# A nanobody against a CDGSH iron sulfur domain protein

The starting nanobody (VHH) covers a lysine-bearing helix, the loop leading into it and a small hydrophobic patch on nearby strands. This surface belongs to a putative CDGSH iron sulfur domain-containing protein from Deuterostomia. All structures and binding outcomes here are computed, not measured.

Target sequence: MKICGSGKVNHKIDKHEAKVVTKIDIEDLGDVTAFCRCWQSAKFPLCDGTHNKHNKDCGDNVGPLLMNRRTDTS

Starting nanobody: QVQLQESGGGLVQAGGSLRLSCAASGTSSHILSDGWYRQAPGKQREWVAGIYSHGGTDYADFVKGRFTISRDNAKNTVFLQMNSLKPEDTAVYYCNRESYDEGEDYDPWGKGTQVTVSS

Modelled complex:
């Protein structure tokens, strides 16, 4: 199926739901977590690198959302 | 910090095969994927293939089953087996490890290895 230019953002994640909502407790995250912004990760909501194929197929520049828990040591 | 070194390039006749290697040194956690890219003269670098931390693989459409990406975790090495090579595959091939380790936000590139396919 050709997904570029279809008008949809979400092509495959939880298509039986009226709206996809994913809740994450910040306490459950490690020091660095990468979240999917391409809607095609096999580990959704986590990034798995699938954005690279999406970008090649569609001429796009999507990358993950990075969440960092910084530990400052002075 | 991770350093990458590609090898295995060379001159080959059309229809031939090459196996590229990408040796990673250093320590990474939170590895998302390893990938191969290529850049022909006068063109932008383009993604060729990726292998994800969970073992899945993807390829650019132009590969059409001719290339296979793989990874040997014990040797910290990623490979690209390239079969049925065509003159349009001529390029410098680069590997890249996409990881988001503690406090650093970068995707290091290797030096590249030249692949030249003659007709």
């Amino acid at each position: 199926m050709k997904i570029c230019g279809s008008g949809k953002v979400n092509h495959k994640i939880d298509k039986h739901e009226a709206k996809v909502v994913t809740k994450i407790d910040i306490e459950d995250l490690g020091d660095v977590t990468a979240f999917c912004r391409c809607w095609q990760s096999a580990k959704f909501p986590l990034c798995d690198g699938t954005h690279n194929k999406h970008n090649k197929d569609c001429g796009d520049n999507v990358g993950p959302l990075l969440m960092n828990r910084r530990t400052d040591t002075s | 910090q991770v350093q990458l070194q590609e090898s295995g390039g060379g001159l080959v006749q059309a229809g031939g095969s090459l196996r590229l290697s990408c040796a990673a040194s250093g320590t990474s956690s939170h590895i998302l994927s390893d990938g191969w890219y290529r850049q022909a003269p006068g063109k932008q670098r383009e993604w060729v293939a990726g292998i994800y931390s969970h073992g899945g693989t993807d390829y650019a459409d132009f590969v059409k089953g001719r290339f296979t990406i793989s990874r040997d975790n014990a040797k910290n090495t990623v490979f690209l087996q390239m079969n049925s090579l065509k003159p349009e595959d001529t390029a410098v091939y680069y590997c890249n490890r996409e990881s988001y380790d503690e406090g650093e936000d970068y995707d290091p590139w290797g030096k590249g290895t030249q692949v030249t396919v003659s007709s």

Numbering runs sequentially along each chain and follows no antibody scheme. The binder's framework residues Glu46, Trp47 and Asp61 meet the target helix around Lys53 and Lys56. CDR2 lies against the preceding loop, and Tyr100 of CDR3 rests on target Ala34, Pro64 and Leu66. Each step changes the best binder so far, called the incumbent.

## Step 1: Tyr52 to Phe, Glu98 to Asp

Binder Tyr52 lies against target Asp48, Gly49 and Thr50, while Glu98 hydrogen-bonds to target His51 and Asn52. Predicted binding under these changes is greatly impaired, so the incumbent stays.

No reliable bound structure emerges. The shorter Asp may fail to reach the helix, though its effect cannot be separated from the loss of the tyrosine hydroxyl.

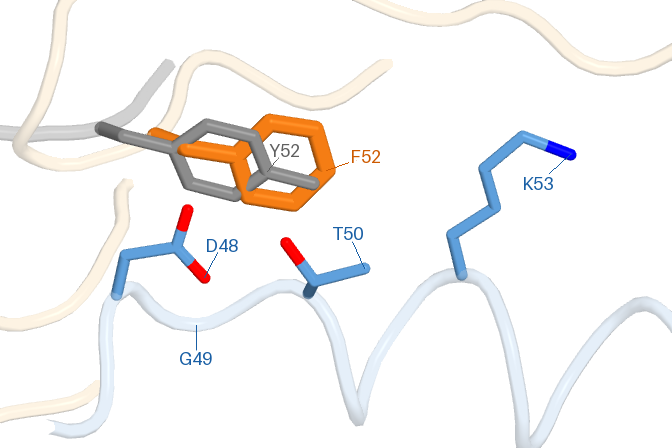
Tyr52 to Phe, with the old side chain gray, the new one orange, and target Asp48, Gly49, Thr50 and Lys53 blue. Only one of the repeated predictions is pictured each time, with dashes for its possible hydrogen bonds; a bond that most other predictions lack is treated as absent in the text.

## Step 2: Glu98 to Asp, Glu102 to Arg, Asp105 to Tyr

Of these CDR3 residues, only Glu98 has steady partners, target His51 and Asn52. The mutant is classed as affinity-reducing in the prediction and is dropped.

Its position on the target is uncertain. Asp98, shared with step 1, is a plausible but unproven cause.

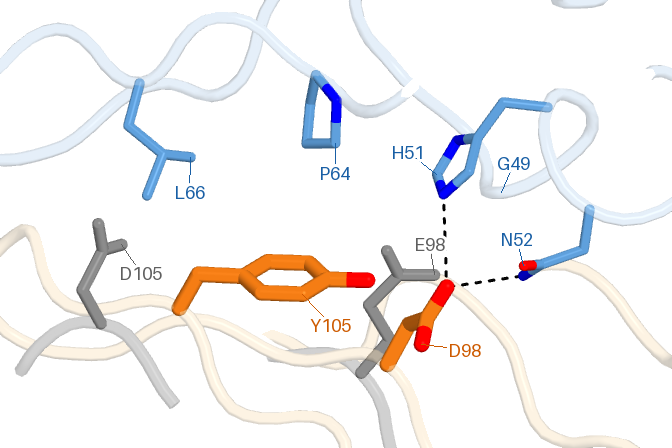
Glu98 to Asp and Asp105 to Tyr, with target His51, Asn52, Pro64 and Leu66.

## Step 3: Ser33 to Phe, Glu98 to Asp

Ser33 of CDR1 grazes target Asn52, a hydrogen-bond partner of binder Glu98. Set against the incumbent, this variant is a much weaker predicted binder and is discarded.

Its contacts cannot be assigned. A phenyl ring may crowd this polar spot, compounding any cost of Asp98.

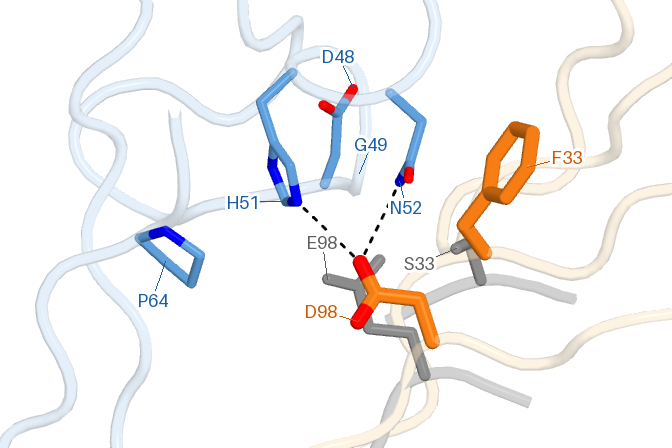
Ser33 to Phe and Glu98 to Asp, with target Asp48, Gly49, His51 and Asn52.

## Step 4: Tyr52 to Asn, Tyr59 to Asp

In CDR2, Tyr52 covers target Asp48 through Thr50, and Tyr59 makes a backbone hydrogen bond to target Lys53. Here the changes sharply lower predicted binding and are not kept.

The complex is too uncertain to interpret. Asn probably lacks the broad, flat face that a ring offers the glycine-containing loop.

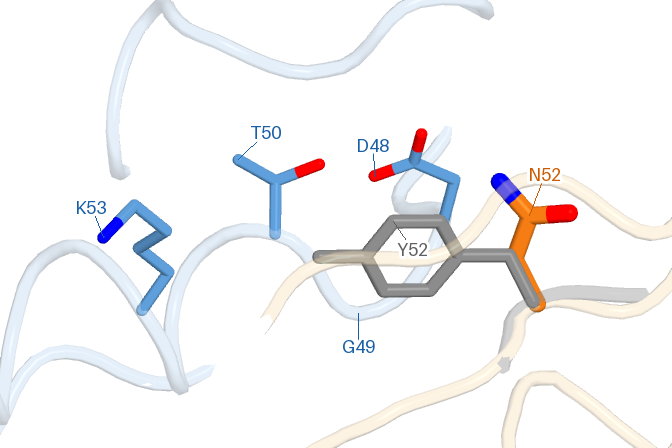
Tyr52 to Asn, overlaid on the incumbent's pose beside target Asp48, Gly49 and Thr50.

## Step 5: Leu32 to His, Tyr59 to Lys

Leu32 of CDR1 touches target Cys47, and Tyr59 has its backbone bond to target Lys53. Computed binding is severely impaired, leaving the incumbent in place.

No dependable pose results. His may be too polar for the cysteine contact, or the new Lys may be repelled by the target's lysines.

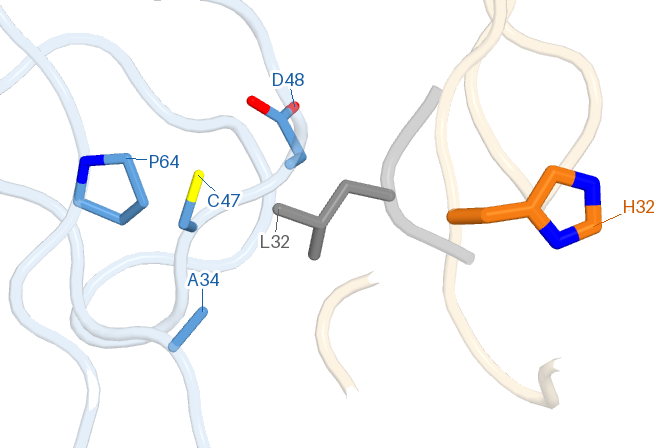
Leu32 to His, overlaid on the incumbent's pose near target Ala34, Cys47 and Pro64.

## Step 6: Ser33 to Gly, Tyr52 to Phe

Binder Ser33 brushes target Asn52, and Tyr52 rests on the target loop around Gly49. The prediction classes this mutant as strongly affinity-reducing, and it is set aside.

The nanobody has no clear placement. Glycine might loosen CDR1, but neither change is tested alone.

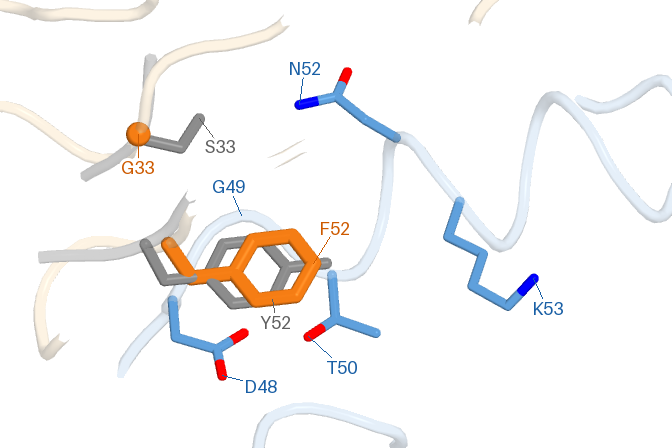
Ser33 to Gly and Tyr52 to Phe, with target Asp48, Gly49, Thr50 and Asn52.

## Step 7: Tyr59 to Asn, Glu98 to Ser

Both original residues hold the target helix, Tyr59 at its Lys53 and Glu98 at its His51 and Asn52. The variant is expected to bind far more weakly than the incumbent, which stays.

There is no trustworthy structure to inspect. Ser, like Asp, may be too short to make the bonds that Glu98 makes.

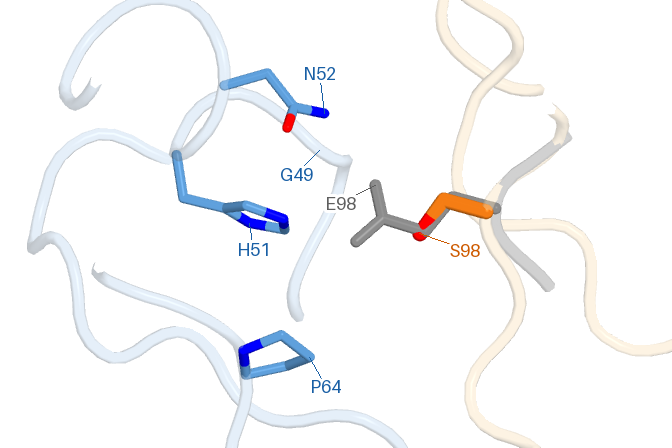
Glu98 to Ser, overlaid on the incumbent's pose near target His51 and Asn52.

## Step 8: Ser33 to Thr, Tyr52 to Gln

Binder Ser33 lightly touches target Asn52, while Tyr52 spans target Asp48 through Thr50. Here the pair lowers modelled binding steeply and is rejected.

The binding geometry is unresolved. Losing the aromatic ring may matter, as may the extra methyl group of Thr.

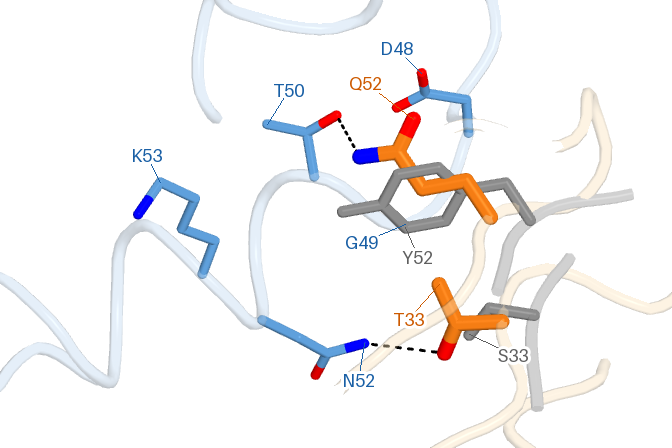
Ser33 to Thr and Tyr52 to Gln, with target Asp48, Gly49, Thr50 and Asn52.

## Step 9: Tyr52 to Phe, Glu102 to Tyr

Binder Tyr52 sits on target Asp48 through Thr50, and Glu102 has no steady partner. Predicted binding under these changes is improved, and the variant becomes the incumbent.

Phe52 keeps the loop contacts, while Tyr102 reaches target Val32, Asn68 and Arg70. Binder Ser33 now hydrogen-bonds to target Asn52, and binder Ser53 bonds to target Lys43 and, backbone to backbone, Asp48. Since Phe52 also appears in two weaker variants, the surface added by Tyr102 is the likelier source of the gain, though it is not isolated.

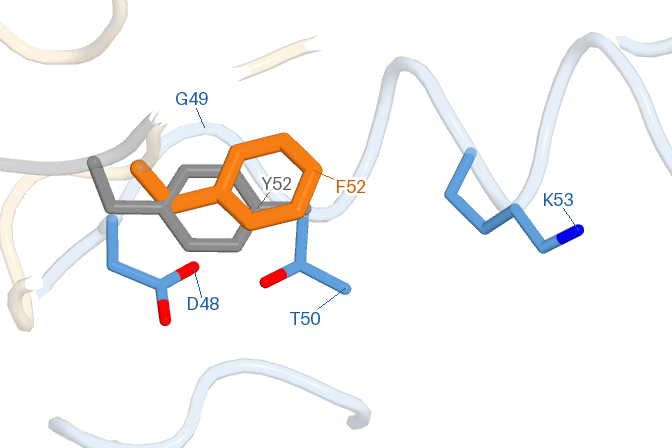
Tyr52 to Phe, with target Asp48, Gly49, Thr50 and Lys53.

## Step 10: Gly103 to Arg, Asp105 to Trp

Neither original CDR3 residue touches the target consistently. The mutant's computed classification is affinity-reducing, so it is not carried forward.

Trp105 meets target Leu66, while Arg103 finds no steady partner. Binder Glu98 gains packing on target His51, and Tyr100 on target Val32 and Ala34. However, binder Leu32 leaves target Ala34, Tyr37 loses its hydrogen bond to target Asn52, and Glu46 loses its salt bridge to target Lys56. Fitting the larger side chains may shift the whole nanobody.

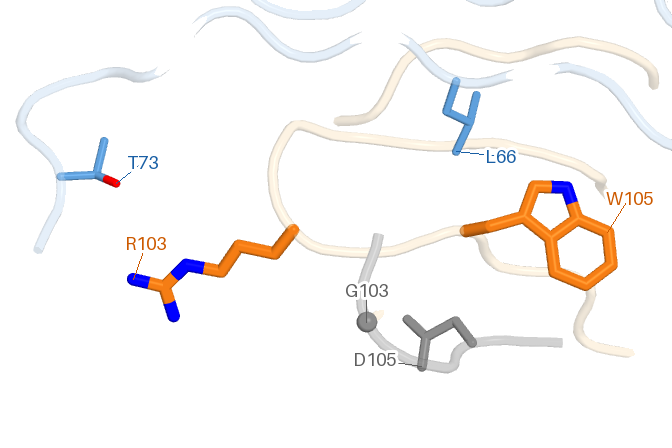
Gly103 to Arg and Asp105 to Trp near target Leu66 and Thr73, with the earlier binder overlaid on the new pose.

## Step 11: Asp101 to Gly, Gly103 to Arg

Asp101 and Gly103 of CDR3 both lack lasting target contacts. Set against the incumbent, the variant is predicted to be a roughly equivalent binder and does not replace it.

Neither new residue engages the target, which may explain the result. Binder His54 gains contact with target Asp48, and Asp61 a salt bridge to target Lys2, without evident benefit.

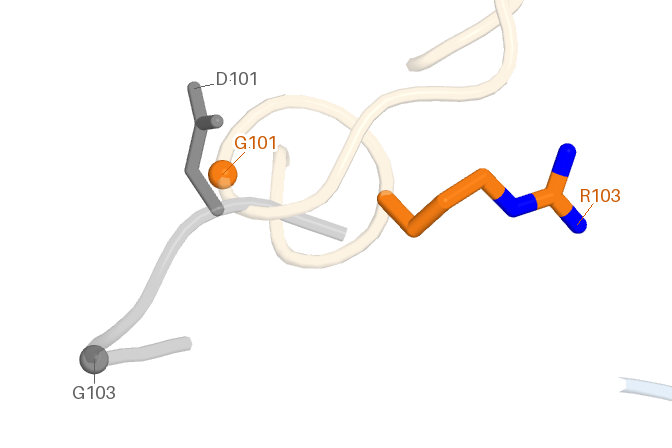
Asp101 to Gly and Gly103 to Arg, with no target residue near enough to draw.

## Step 12: Ser33 to Asp, Asp58 to Asn

Binder Ser33 hydrogen-bonds to target Asn52, and Asp58 of CDR2 leans on target Lys53. Here the changes greatly lower expected binding and are dropped.

No convincing complex forms. Asp33 could be repelled by target Asp48, while Asn58 removes a negative charge beside the lysine.

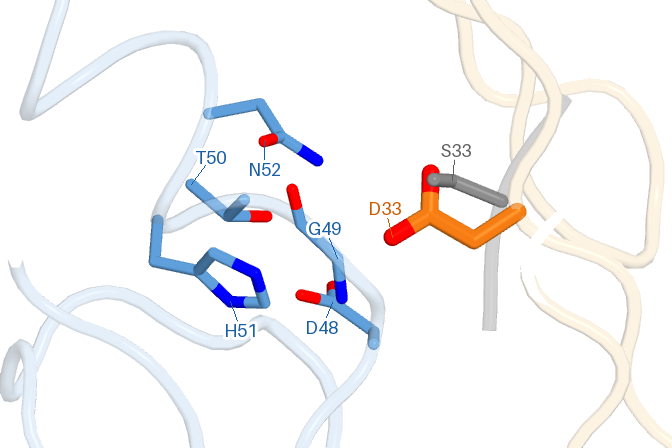
Ser33 to Asp, overlaid on the incumbent's pose beside target Asp48 through Asn52.

## Step 13: Asp101 to Gly, Gly103 to Arg, Asp105 to Trp

None of the three original CDR3 residues has a steady target partner. Predicted binding under the combination is greatly improved, making it the new incumbent.

Trp105 covers target Pro64 and Leu66, and Gly101 skims target Val32 and Asn68. Arg103 lies against Asn68 and makes a backbone hydrogen bond to it, despite the like charge of target Arg70 nearby. Binder Tyr100 trades target Pro64 for Val32 and Ala34, Tyr102 leaves target Val32, and Glu98 adds packing on target His51.

Steps 10 and 11 show that, alongside Arg103, neither Trp105 nor Gly101 helps without the other. Glycine's flexibility may let CDR3 seat the indole on the hydrophobic patch while the framework keeps its hold on the helix.

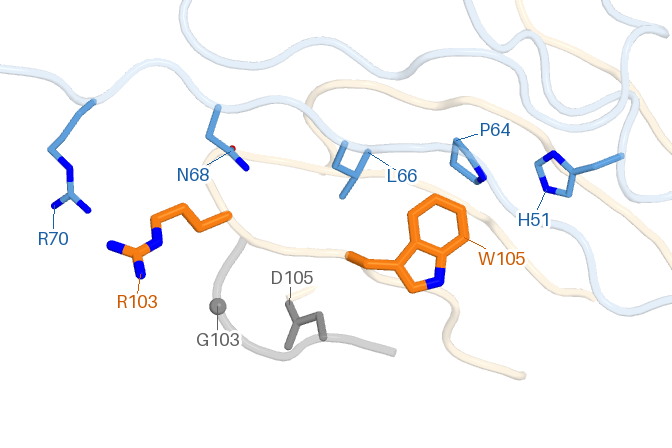
Gly103 to Arg and Asp105 to Trp near target Pro64, Leu66, Asn68 and Arg70, with the earlier binder overlaid on the new pose.

## Step 14: Asp58 to Trp, Tyr102 to Met

Binder Asp58 touches target Lys53, and Tyr102 now rests on target Asp31, Asn68 and Arg69. This mutant is predicted to be strongly affinity-reducing and is discarded.

Its pose is unreliable. Trp58 may crowd the helix while removing a useful charge, and Met may substitute poorly for a flat ring.

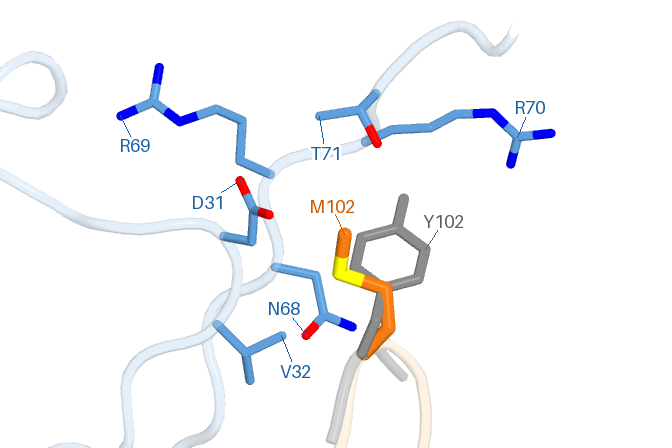
Tyr102 to Met, with target Asp31, Val32 and Asn68 through Thr71.

## Step 15: Ser53 to Asp, His54 to Tyr, Trp105 to Lys

In CDR2, Ser53 bonds to target Lys43 and Asp48, and His54 touches the same lysine. Binder Trp105 covers target Pro64 and Leu66. The variant is modelled as a far weaker binder than the incumbent, which remains.

New contacts cannot be read with confidence. Placing an acid beside target Asp48 and a charge on the hydrophobic patch could both contribute.

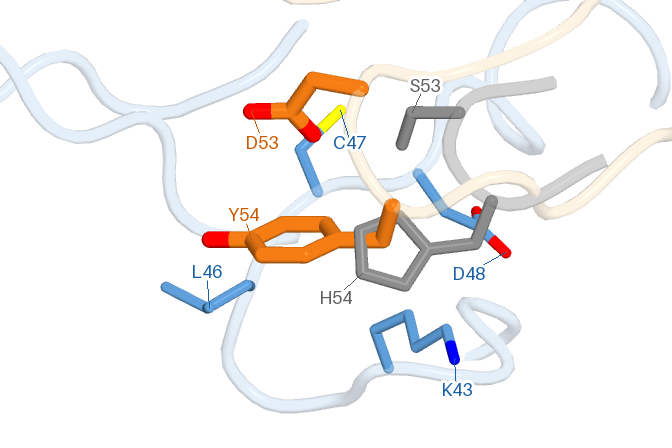
Ser53 to Asp and His54 to Tyr, with target Lys43, Leu46, Cys47 and Asp48.

## Step 16: His30 to Pro, Leu32 to Val, Tyr59 to His

Binder His30 just reaches target Val32, Leu32 contacts target Ala34 and Cys47, and Tyr59 bonds to target Lys53. Here the changes lower predicted binding and are not kept.

His59 preserves the backbone bond, but Pro30 has no steady contact, and binder Val32 only grazes target Cys47 through Gly49 and His51. Binder Glu98 loses its packing on target His51, and Tyr102 exchanges target Asp31 for Val32. The shorter valine may underfill the space that leucine occupies.

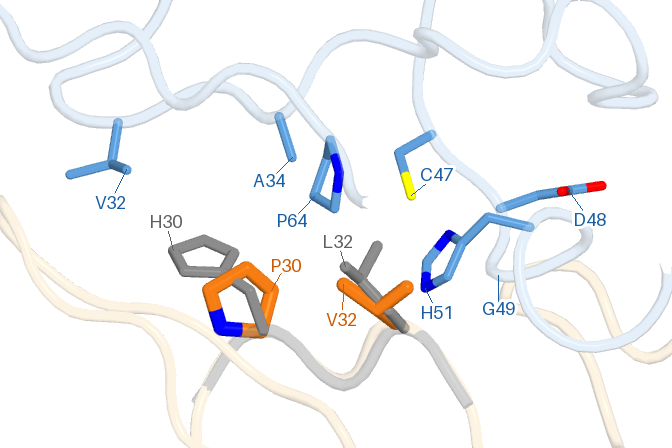
His30 to Pro and Leu32 to Val, with target Val32, Ala34, Cys47 and His51.

## The final design and what the target favors

The best design is that of step 13, carrying Tyr52 to Phe, Asp101 to Gly, Glu102 to Tyr, Gly103 to Arg and Asp105 to Trp. It is predicted to bind far better than the start, with moderate confidence in the modelled interface.

Final nanobody: QVQLQESGGGLVQAGGSLRLSCAASGTSSHILSDGWYRQAPGKQREWVAGIFSHGGTDYADFVKGRFTISRDNAKNTVFLQMNSLKPEDTAVYYCNRESYGYREWYDPWGKGTQVTVSS

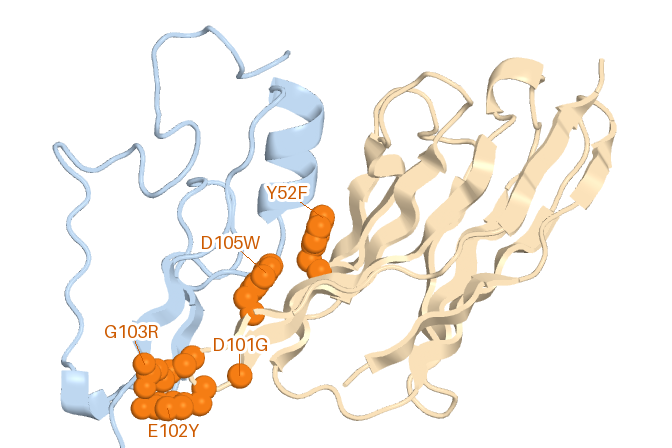
The final complex, with the target pale blue, the binder pale orange and side chains that differ from the start as orange spheres.

On the target's strands, the predictions favor an aromatic CDR3: Tyr100 and Trp105 over the hydrophobic patch, Tyr102 and Arg103 beside target Asn68, and a flexible Gly101 to accompany the tryptophan. At the target loop, they favor binder Leu32, an aromatic ring at 52 and a small, neutral hydrogen-bonding residue at 53. At the helix, they favor binder Ser33 and the full reach of Glu98. Binder Tyr37 and Trp47 also hold this helix, with Glu46, Asp58 and Asp61 facing its lysines, though of these only Asp58 is varied.

The predictions argue against shortening binder residues 32 or 98, replacing Ser33 or Asp58, removing the rings at 52, 102 or 105, and putting acids near target Asp48. Because every step combines changes, these single-position preferences remain inferences.